The antibody variable fragment studied here covered a surface of strands and loops on a gamma-butyrobetaine hydroxylase-like N-terminal domain-containing protein from the Terrabacteria group. This surface mixed charged side chains with nonpolar patches and exposed backbone. All structures and outcomes were computational, judged from modelled interfaces rather than from any experiment.

Target sequence: MMSPRMPTPVEVGSIVGKTFRITWSDGHRSTCSWKALRLACPCAHCRGEWADGRTVDPSSIREDVHPMRIERVGAYALQPTWWDGHNTGLYTFHMLRFELCECAECTAARSARAAR

Starting antibody: VH: QVQLLESGGKLVKPGGSLRLSCAASGFTFRDYDMIWIRQAPGKGLEWISYIDNFGDETIYADSLMGRFTISRDNAKNSLYLQMNSLRTEDTAVYYCARLFDRDGDVIRPFQYIDHWGQGTLVTVSS VL: DIVMTQSPLSLPVTPGEPASISCRSSQSLLYGNIYYLLEWYLQKPGQSPQLLIYLASNRFSGVPDRFSGSGSGTDFTLKISRVEAEDAGVYYCMQSLKDPRTFGGGTKVEIK

Predicted complex (target, then binder):
Amino acid sequence: MMSPRMPTPVEVGSIVGKTFRITWSDGHRSTCSWKALRLACPCAHCRGEWADGRTVDPSSIREDVHPMRIERVGAYALQPTWWDGHNTGLYTFHMLRFELCECAECTAARSARAAR
Amino acid sequence: QVQLLESGGKLVKPGGSLRLSCAASGFTFRDYDMIWIRQAPGKGLEWISYIDNFGDETIYADSLMGRFTISRDNAKNSLYLQMNSLRTEDTAVYYCARLFDRDGDVIRPFQYIDHWGQGTLVTVSS
Amino acid sequence: DIVMTQSPLSLPVTPGEPASISCRSSQSLLYGNIYYLLEWYLQKPGQSPQLLIYLASNRFSGVPDRFSGSGSGTDFTLKISRVEAEDAGVYYCMQSLKDPRTFGGGTKVEIK
Repeated sequence: MMSPRMPTPVEVGSIVGKTFRITWSDGHRSTCSWKALRLACPCAHCRGEWADGRTVDPSSIREDVHPMRIERVGAYALQPTWWDGHNTGLYTFHMLRFELCECAECTAARSARAAR
Repeated sequence: QVQLLESGGKLVKPGGSLRLSCAASGFTFRDYDMIWIRQAPGKGLEWISYIDNFGDETIYADSLMGRFTISRDNAKNSLYLQMNSLRTEDTAVYYCARLFDRDGDVIRPFQYIDHWGQGTLVTVSS
Repeated sequence: DIVMTQSPLSLPVTPGEPASISCRSSQSLLYGNIYYLLEWYLQKPGQSPQLLIYLASNRFSGVPDRFSGSGSGTDFTLKISRVEAEDAGVYYCMQSLKDPRTFGGGTKVEIK
């Protein structure tokens, strides 16, 4: 019996549209709005780990925020470059698959864990 | 090498139905968004429908008035156009085409048509 | 819809001479403050269209360097520095910024 492997992207959808969609090796299809993805940027600056202590203000992110490109980084992450040039966030596959998916199944699963 | 081959075009009567197929080879079909474009005899090019690489998202030109359905079968490397309630103005050569948006590990939010099929002629006439 | 207007409609050219084709869009084709989403396609007689230029100025793989694209905003130009016999056909510009994607009306290049 093998341990479950970390899901990896099998198909990455086109990024022309309004959502980021990925089919994972576990069969799940994730979806995330660009604004949600941008607000969740894990880089040190966006998490407020620099001297000023500030995190990203949701109201400062345009509703129509969009990547200029998304690149695969190694075997573990994706890296967007946004329209404003911001590109310092490495979104791990775990983060994209389990923390950021906005589908009904994933939303319910996170709500259930929080209610325990 | 990339190949796209349309088939199914023929003479049909107005009000009839017809399904076009596009066979893809030489590339990983499921990575690419696809489109149909038509060209009426002696006329220019008209974009008519789009489908994303998952087959989830579709867009149609308003001129089709809901009569056409684009679909794909990624397991069979095939794109389809179901045409219903055909009219004489639907007479055209129909092309399938591939939208290119990725290069290696990089995906971009802009797309261009890097390959066209040979086209298949649909004639709608009494 | 974005309207694409090409001129001239017909362009007879002597082999070896330059040719220039104009394409104008009804609105700016700028994307992401960097790219103009404008392509040029050639349809040779009896053939399907083929890509020549993308992003207004980038030659597609295998396209001879006698073809060049330029322009910004709403005004775009395709130039052929020395027309050859195989360049005959109908040239179309297309915008890929907004759906529906739309083509210009075409410019027929004829070799005299």

Residues are numbered sequentially along each chain, not by an antibody convention. Heavy-chain CDR-H1 and CDR-H2 faced target residues Glu11 to Ser14, with CDR-H2 also reaching Arg21, Ile22 and Arg29. CDR-H3 ran along target His66 to Arg72 and touched Val12, Ile15 and Val16, while light-chain CDR-L1 lay near His66 and Met68. Each trial was compared with the parent sequence, the best design up to that point.

## Trial 1: heavy-chain R30S

Heavy-chain Arg30, in CDR-H1, packed against target Glu11 and formed a salt bridge with it. Replacing it with serine was predicted to boost binding, and the edit was kept. Ser30 hydrogen-bonded to Glu11, heavy-chain Arg102 took over the salt bridge, and heavy-chain Asn53 gained packing on target Gly13. Removing one arginine may have freed the glutamate for a better-placed partner.

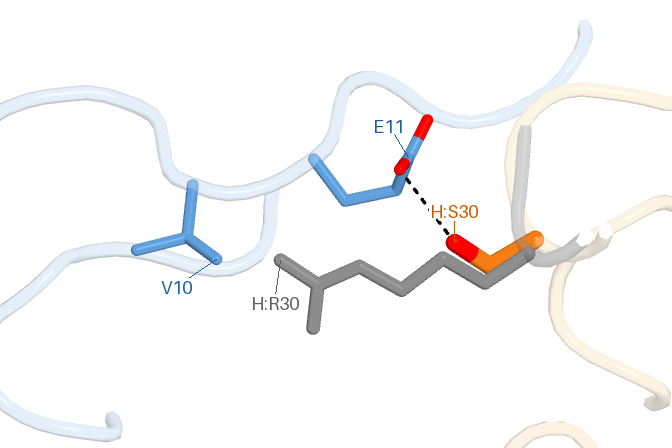
Heavy-chain R30S beside target Val10 and Glu11, with the old side chain in gray, the new one in orange and target residues in blue. In every panel, a dashed line is a polar contact in that particular model; some don't hold up in repeat predictions, and the text doesn't count them.

## Trial 2: light-chain N33I

Light-chain Asn33, in CDR-L1, only grazed target Trp83. With isoleucine there, predicted binding was essentially unchanged, and the parent sequence stayed. Ile33 was just as marginal a contact, and light-chain Tyr31 lost its packing on target Met68. A more hydrophobic side chain probably offered little with so little surface to bury.

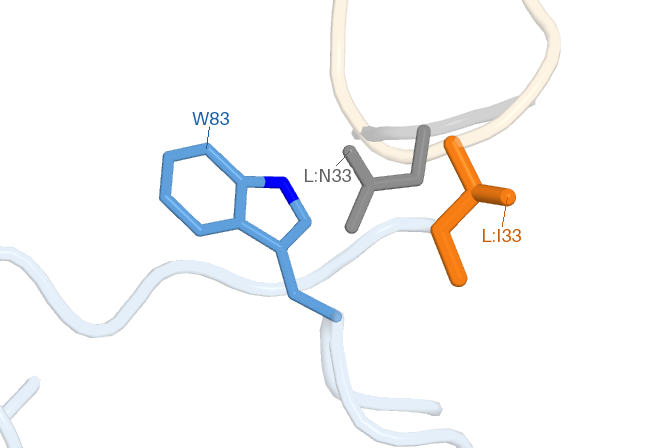
Light-chain N33I near target Trp83.

## Trial 3: heavy-chain D31S

Heavy-chain Asp31 placed its negative charge close to target Glu11. The change to serine was predicted to boost binding and joined R30S in the parent sequence. Ser31 hydrogen-bonded to Glu11, while Ser30 gave up its own bond. The gain likely came from exchanging a repelling carboxylate for a neutral hydrogen-bond donor.

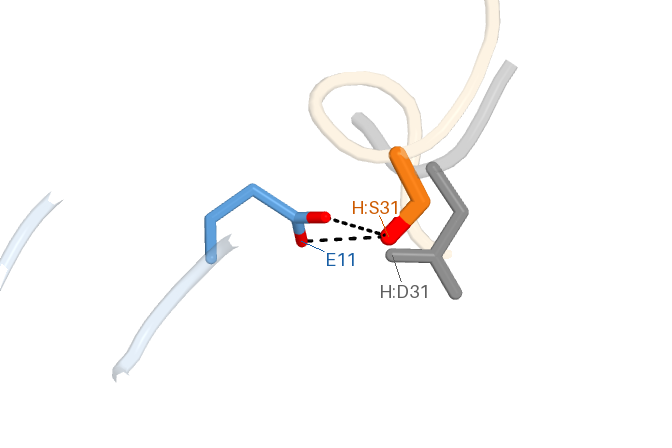
Heavy-chain D31S beside target Glu11.

## Trial 4: heavy-chain F54Y

Heavy-chain Phe54, in CDR-H2, packed against target Glu11, Val12, Gly13, Arg21, Ile22 and Arg29. Tyrosine adds only a hydroxyl, yet it was predicted to diminish binding sharply and was discarded.

Tyr54 hydrogen-bonded to target Thr23 and the Glu11 backbone but no longer packed on Val12 or Ile22. Heavy-chain Asn53 lost its bond to the Val12 backbone, and heavy-chain Arg102 its salt bridge to Glu11. Accommodating the hydroxyl seems to have displaced the ring from a close-fitting site, at a cost the new hydrogen bonds did not repay.

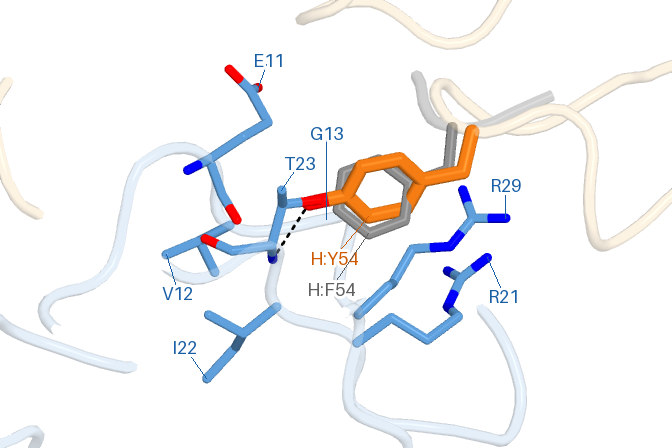
Heavy-chain F54Y among target Glu11 to Gly13, Arg21 to Thr23 and Arg29.

## Trial 5: heavy-chain S30G

Heavy-chain Ser30 now made only glancing contact with target Glu11. Glycine left predicted binding about where it was, so serine remained. Gly30 likewise just brushed Glu11, which suggested that the earlier gain at this position owed more to removing arginine than to adding a hydroxyl.

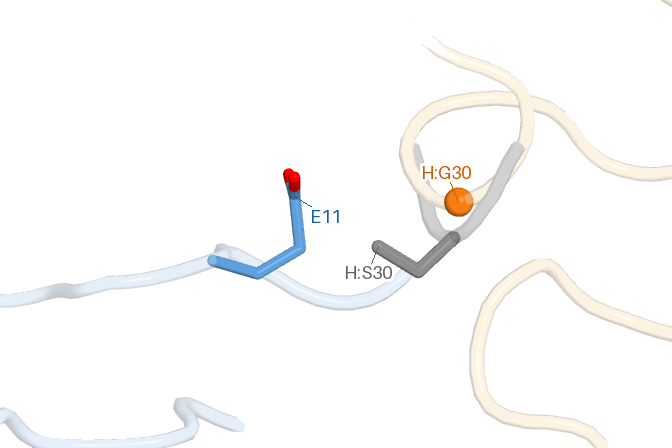
Heavy-chain S30G near target Glu11.

## Trial 6: heavy-chain D52E

Heavy-chain Asp52, in CDR-H2, formed a salt bridge with target Arg21. Lengthening it to glutamate was predicted to diminish binding, and the edit was dropped. Glu52 kept the bridge and added packing on Arg21, so the contacts did not explain the loss. The shorter acid may simply have suited the spacing better.

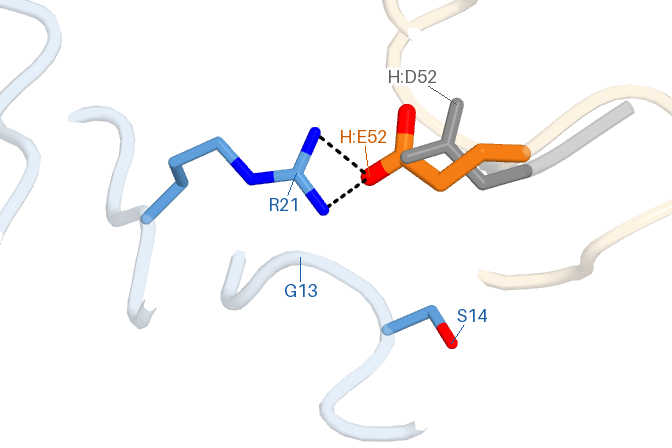
Heavy-chain D52E with target Gly13, Ser14 and Arg21.

## Trial 7: heavy-chain N53Q

Heavy-chain Asn53 hydrogen-bonded to the backbone of target Val12 and Ser14 and packed on Gly13. Glutamine was predicted to diminish binding greatly and was not retained.

Gln53 kept the Gly13 and Ser14 contacts but bonded to Glu11 in place of Val12. Heavy-chain Phe54 lost its packing on Val12 and Ile22, and heavy-chain Asp105 its backbone bond to target Arg72. Because backbone partners have little freedom to move, the extra methylene probably pushed the antibody out of position.

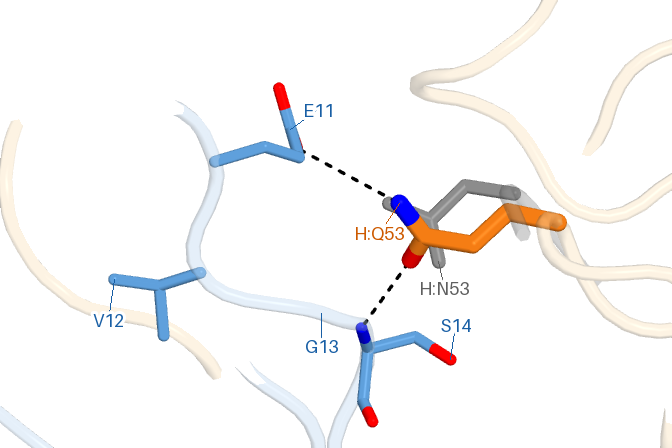
Heavy-chain N53Q alongside target Glu11 to Ser14.

## Trial 8: heavy-chain V106Y

Heavy-chain Val106, in CDR-H3, rested on target Arg69 and Glu71. Tyrosine brought a steep fall in predicted binding, and valine stayed. Tyr106 packed on the same residues, and light-chain Tyr31 even gained hydrogen bonds to target His66 and the Pro67 backbone, so the contacts gave no clear cause. A compact, beta-branched residue may better support this stretch, where heavy-chain Asp105 and Ile107 paired with the target backbone.

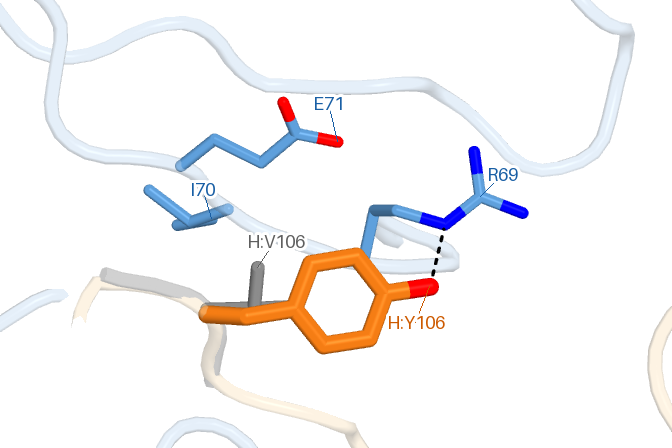
Heavy-chain V106Y against target Arg69, Ile70 and Glu71.

## Trial 9: heavy-chain V106K

The same heavy-chain valine, lying on target Arg69 and Glu71, was next changed to lysine. This edit was predicted to diminish binding, though less severely, and was set aside. Lys106 preserved the packing but brought its positive charge near Arg69 without forming a salt bridge to Glu71. Repulsion may have contributed, although the uncharged tyrosine's result pointed to shape as a shared problem.

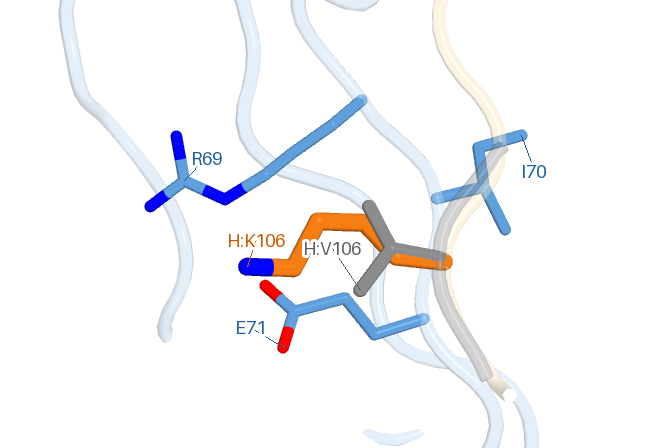
Heavy-chain V106K against target Arg69, Ile70 and Glu71.

## Trial 10: light-chain I34F

Light-chain Ile34, in CDR-L1, had no consistent contact with the target. Phenylalanine made no appreciable difference to predicted binding and was not adopted. The larger ring also found no steady partner, presumably because this position lay outside the main interface.

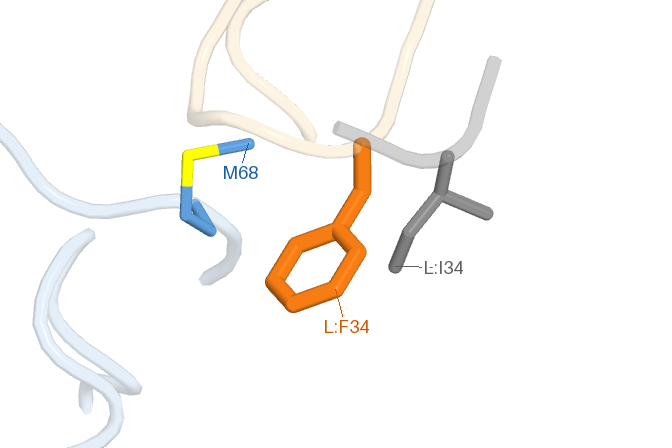
Light-chain I34F with target Met68.

## Trial 11: light-chain Y31R

Light-chain Tyr31, whose contacts varied between models, here packed on target Trp83. An arginine in its place was predicted to diminish binding, leaving the parent sequence as it was. Arg31 still packed on Trp83, and heavy-chain Pro109 and light-chain Ile34 gained contacts, but heavy-chain Asn53 lost its hold on target Gly13 and Ser14. The flexible, charged side chain may have seated the antibody less well than the aromatic ring did.

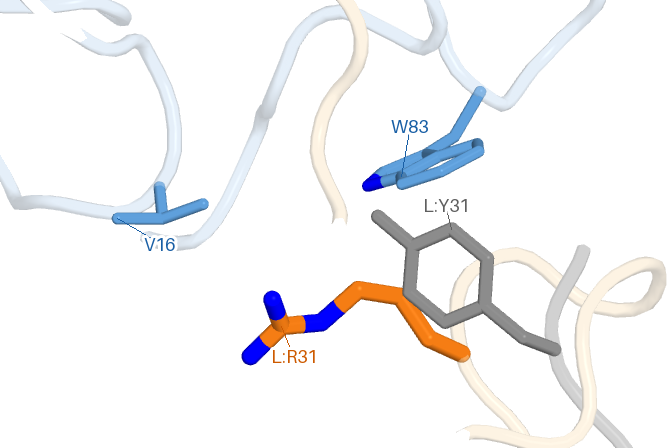
Light-chain Y31R with target Val16 and Trp83.

## Trial 12: heavy-chain D56M

Heavy-chain Asp56, in CDR-H2, formed salt bridges with both target Arg21 and Arg29. Methionine was predicted to diminish binding by a wide margin and was rejected. Met56 merely packed on Arg21, and heavy-chain Phe54 traded its packing on Arg29 for a backbone hydrogen bond. The likely cost was leaving two neighboring arginines without the negative charge they had shared.

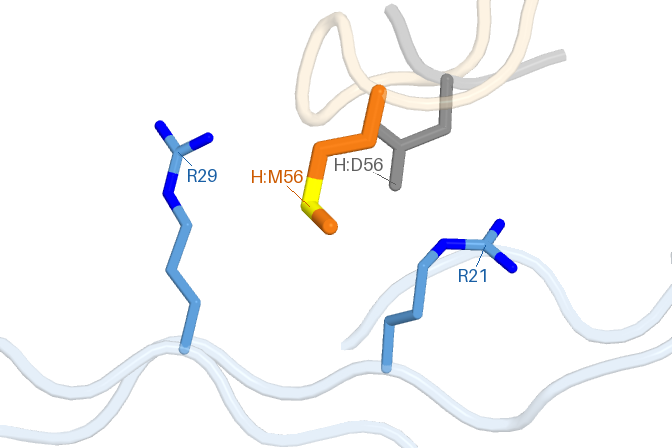
Heavy-chain D56M facing target Arg21 and Arg29.

## Trial 13: light-chain Y31A

Light-chain Tyr31, packed on target Trp83, was this time trimmed to alanine. The model predicted diminished binding, so tyrosine was kept. Ala31 scarcely reached Trp83. Since arginine had maintained contact and still fared worse than tyrosine, the position seemed to favor a ring rather than bulk alone.

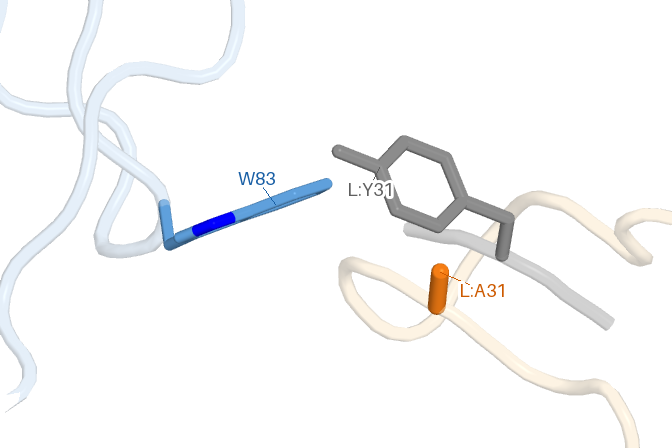
Light-chain Y31A near target Trp83.

## Trial 14: heavy-chain P109A

Heavy-chain Pro109, in CDR-H3, packed on target Ile15, His66 and Met68. Alanine was predicted to boost binding and entered the parent sequence. Ala109 lost the His66 contact, kept the other two and formed a backbone-to-backbone hydrogen bond with Met68. Proline has no amide hydrogen to donate, so alanine probably helped by extending the loop's pairing with the target strand.

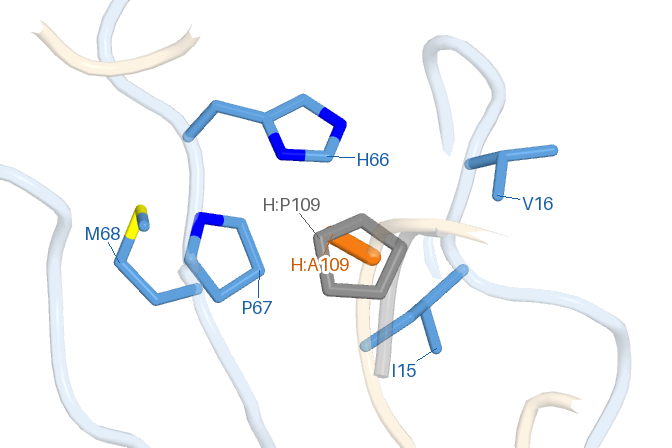
Heavy-chain P109A among target Ile15, Val16, His66, Pro67 and Met68.

## Trial 15: light-chain G32Y

Light-chain Gly32, in CDR-L1, made no lasting contact with the target. Predicted binding held roughly level with tyrosine there, and the edit was not carried forward. Tyr32 packed on target Trp83, but light-chain Tyr31 lost its packing on Met68, so one contact may have offset the other.

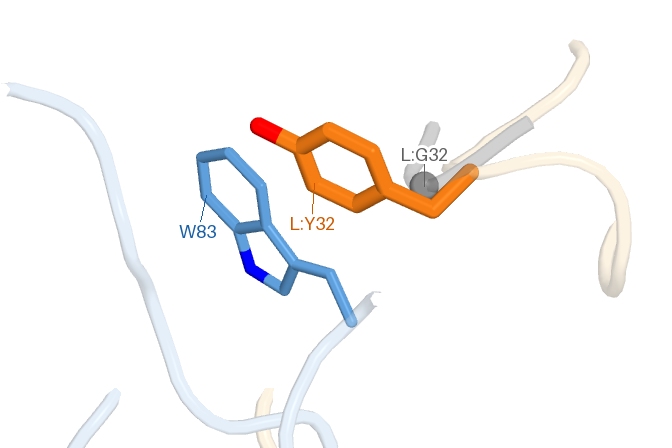
Light-chain G32Y near target Trp83.

## The resulting design

The best design overall carried heavy-chain R30S, D31S and P109A. Its interface was modelled with confidence, and together the edits were predicted to boost binding greatly over the starting antibody.

Final antibody: VH: QVQLLESGGKLVKPGGSLRLSCAASGFTFSSYDMIWIRQAPGKGLEWISYIDNFGDETIYADSLMGRFTISRDNAKNSLYLQMNSLRTEDTAVYYCARLFDRDGDVIRAFQYIDHWGQGTLVTVSS VL: DIVMTQSPLSLPVTPGEPASISCRSSQSLLYGNIYYLLEWYLQKPGQSPQLLIYLASNRFSGVPDRFSGSGSGTDFTLKISRVEAEDAGVYYCMQSLKDPRTFGGGTKVEIK

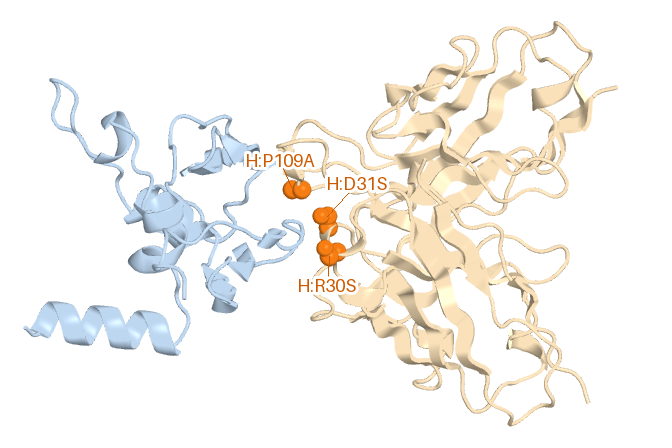
The final complex, with the target in pale blue, the antibody in pale orange and the side chains that differ from the start as orange spheres.

## What this target wants from a binder

The predictions favored a closely fitted CDR-H2: heavy-chain Asp52 and Asp56 against target Arg21 and Arg29, Asn53 on the backbone of Val12 and Ser14, and Phe54 against Val12 and Ile22. Even an added methylene or hydroxyl at positions 52 to 54 was costly, as was replacing the acid at 56 with methionine. Around target Glu11, they favored small, neutral residues at heavy-chain positions 30 and 31, with no competing acid and the salt bridge left to Arg102.

In CDR-H3, the favored arrangement paired the backbone of heavy-chain Asp105, Ile107 and Ala109 with target Arg72, Ile70 and Met68, respectively. Position 106 was best left as a compact valine rather than a bulky or positive residue, and position 109 preferred a small residue with a free amide to proline. In the light chain, the predictions favored the aromatic Tyr31, while larger or more hydrophobic side chains at positions 32 to 34 offered no advantage.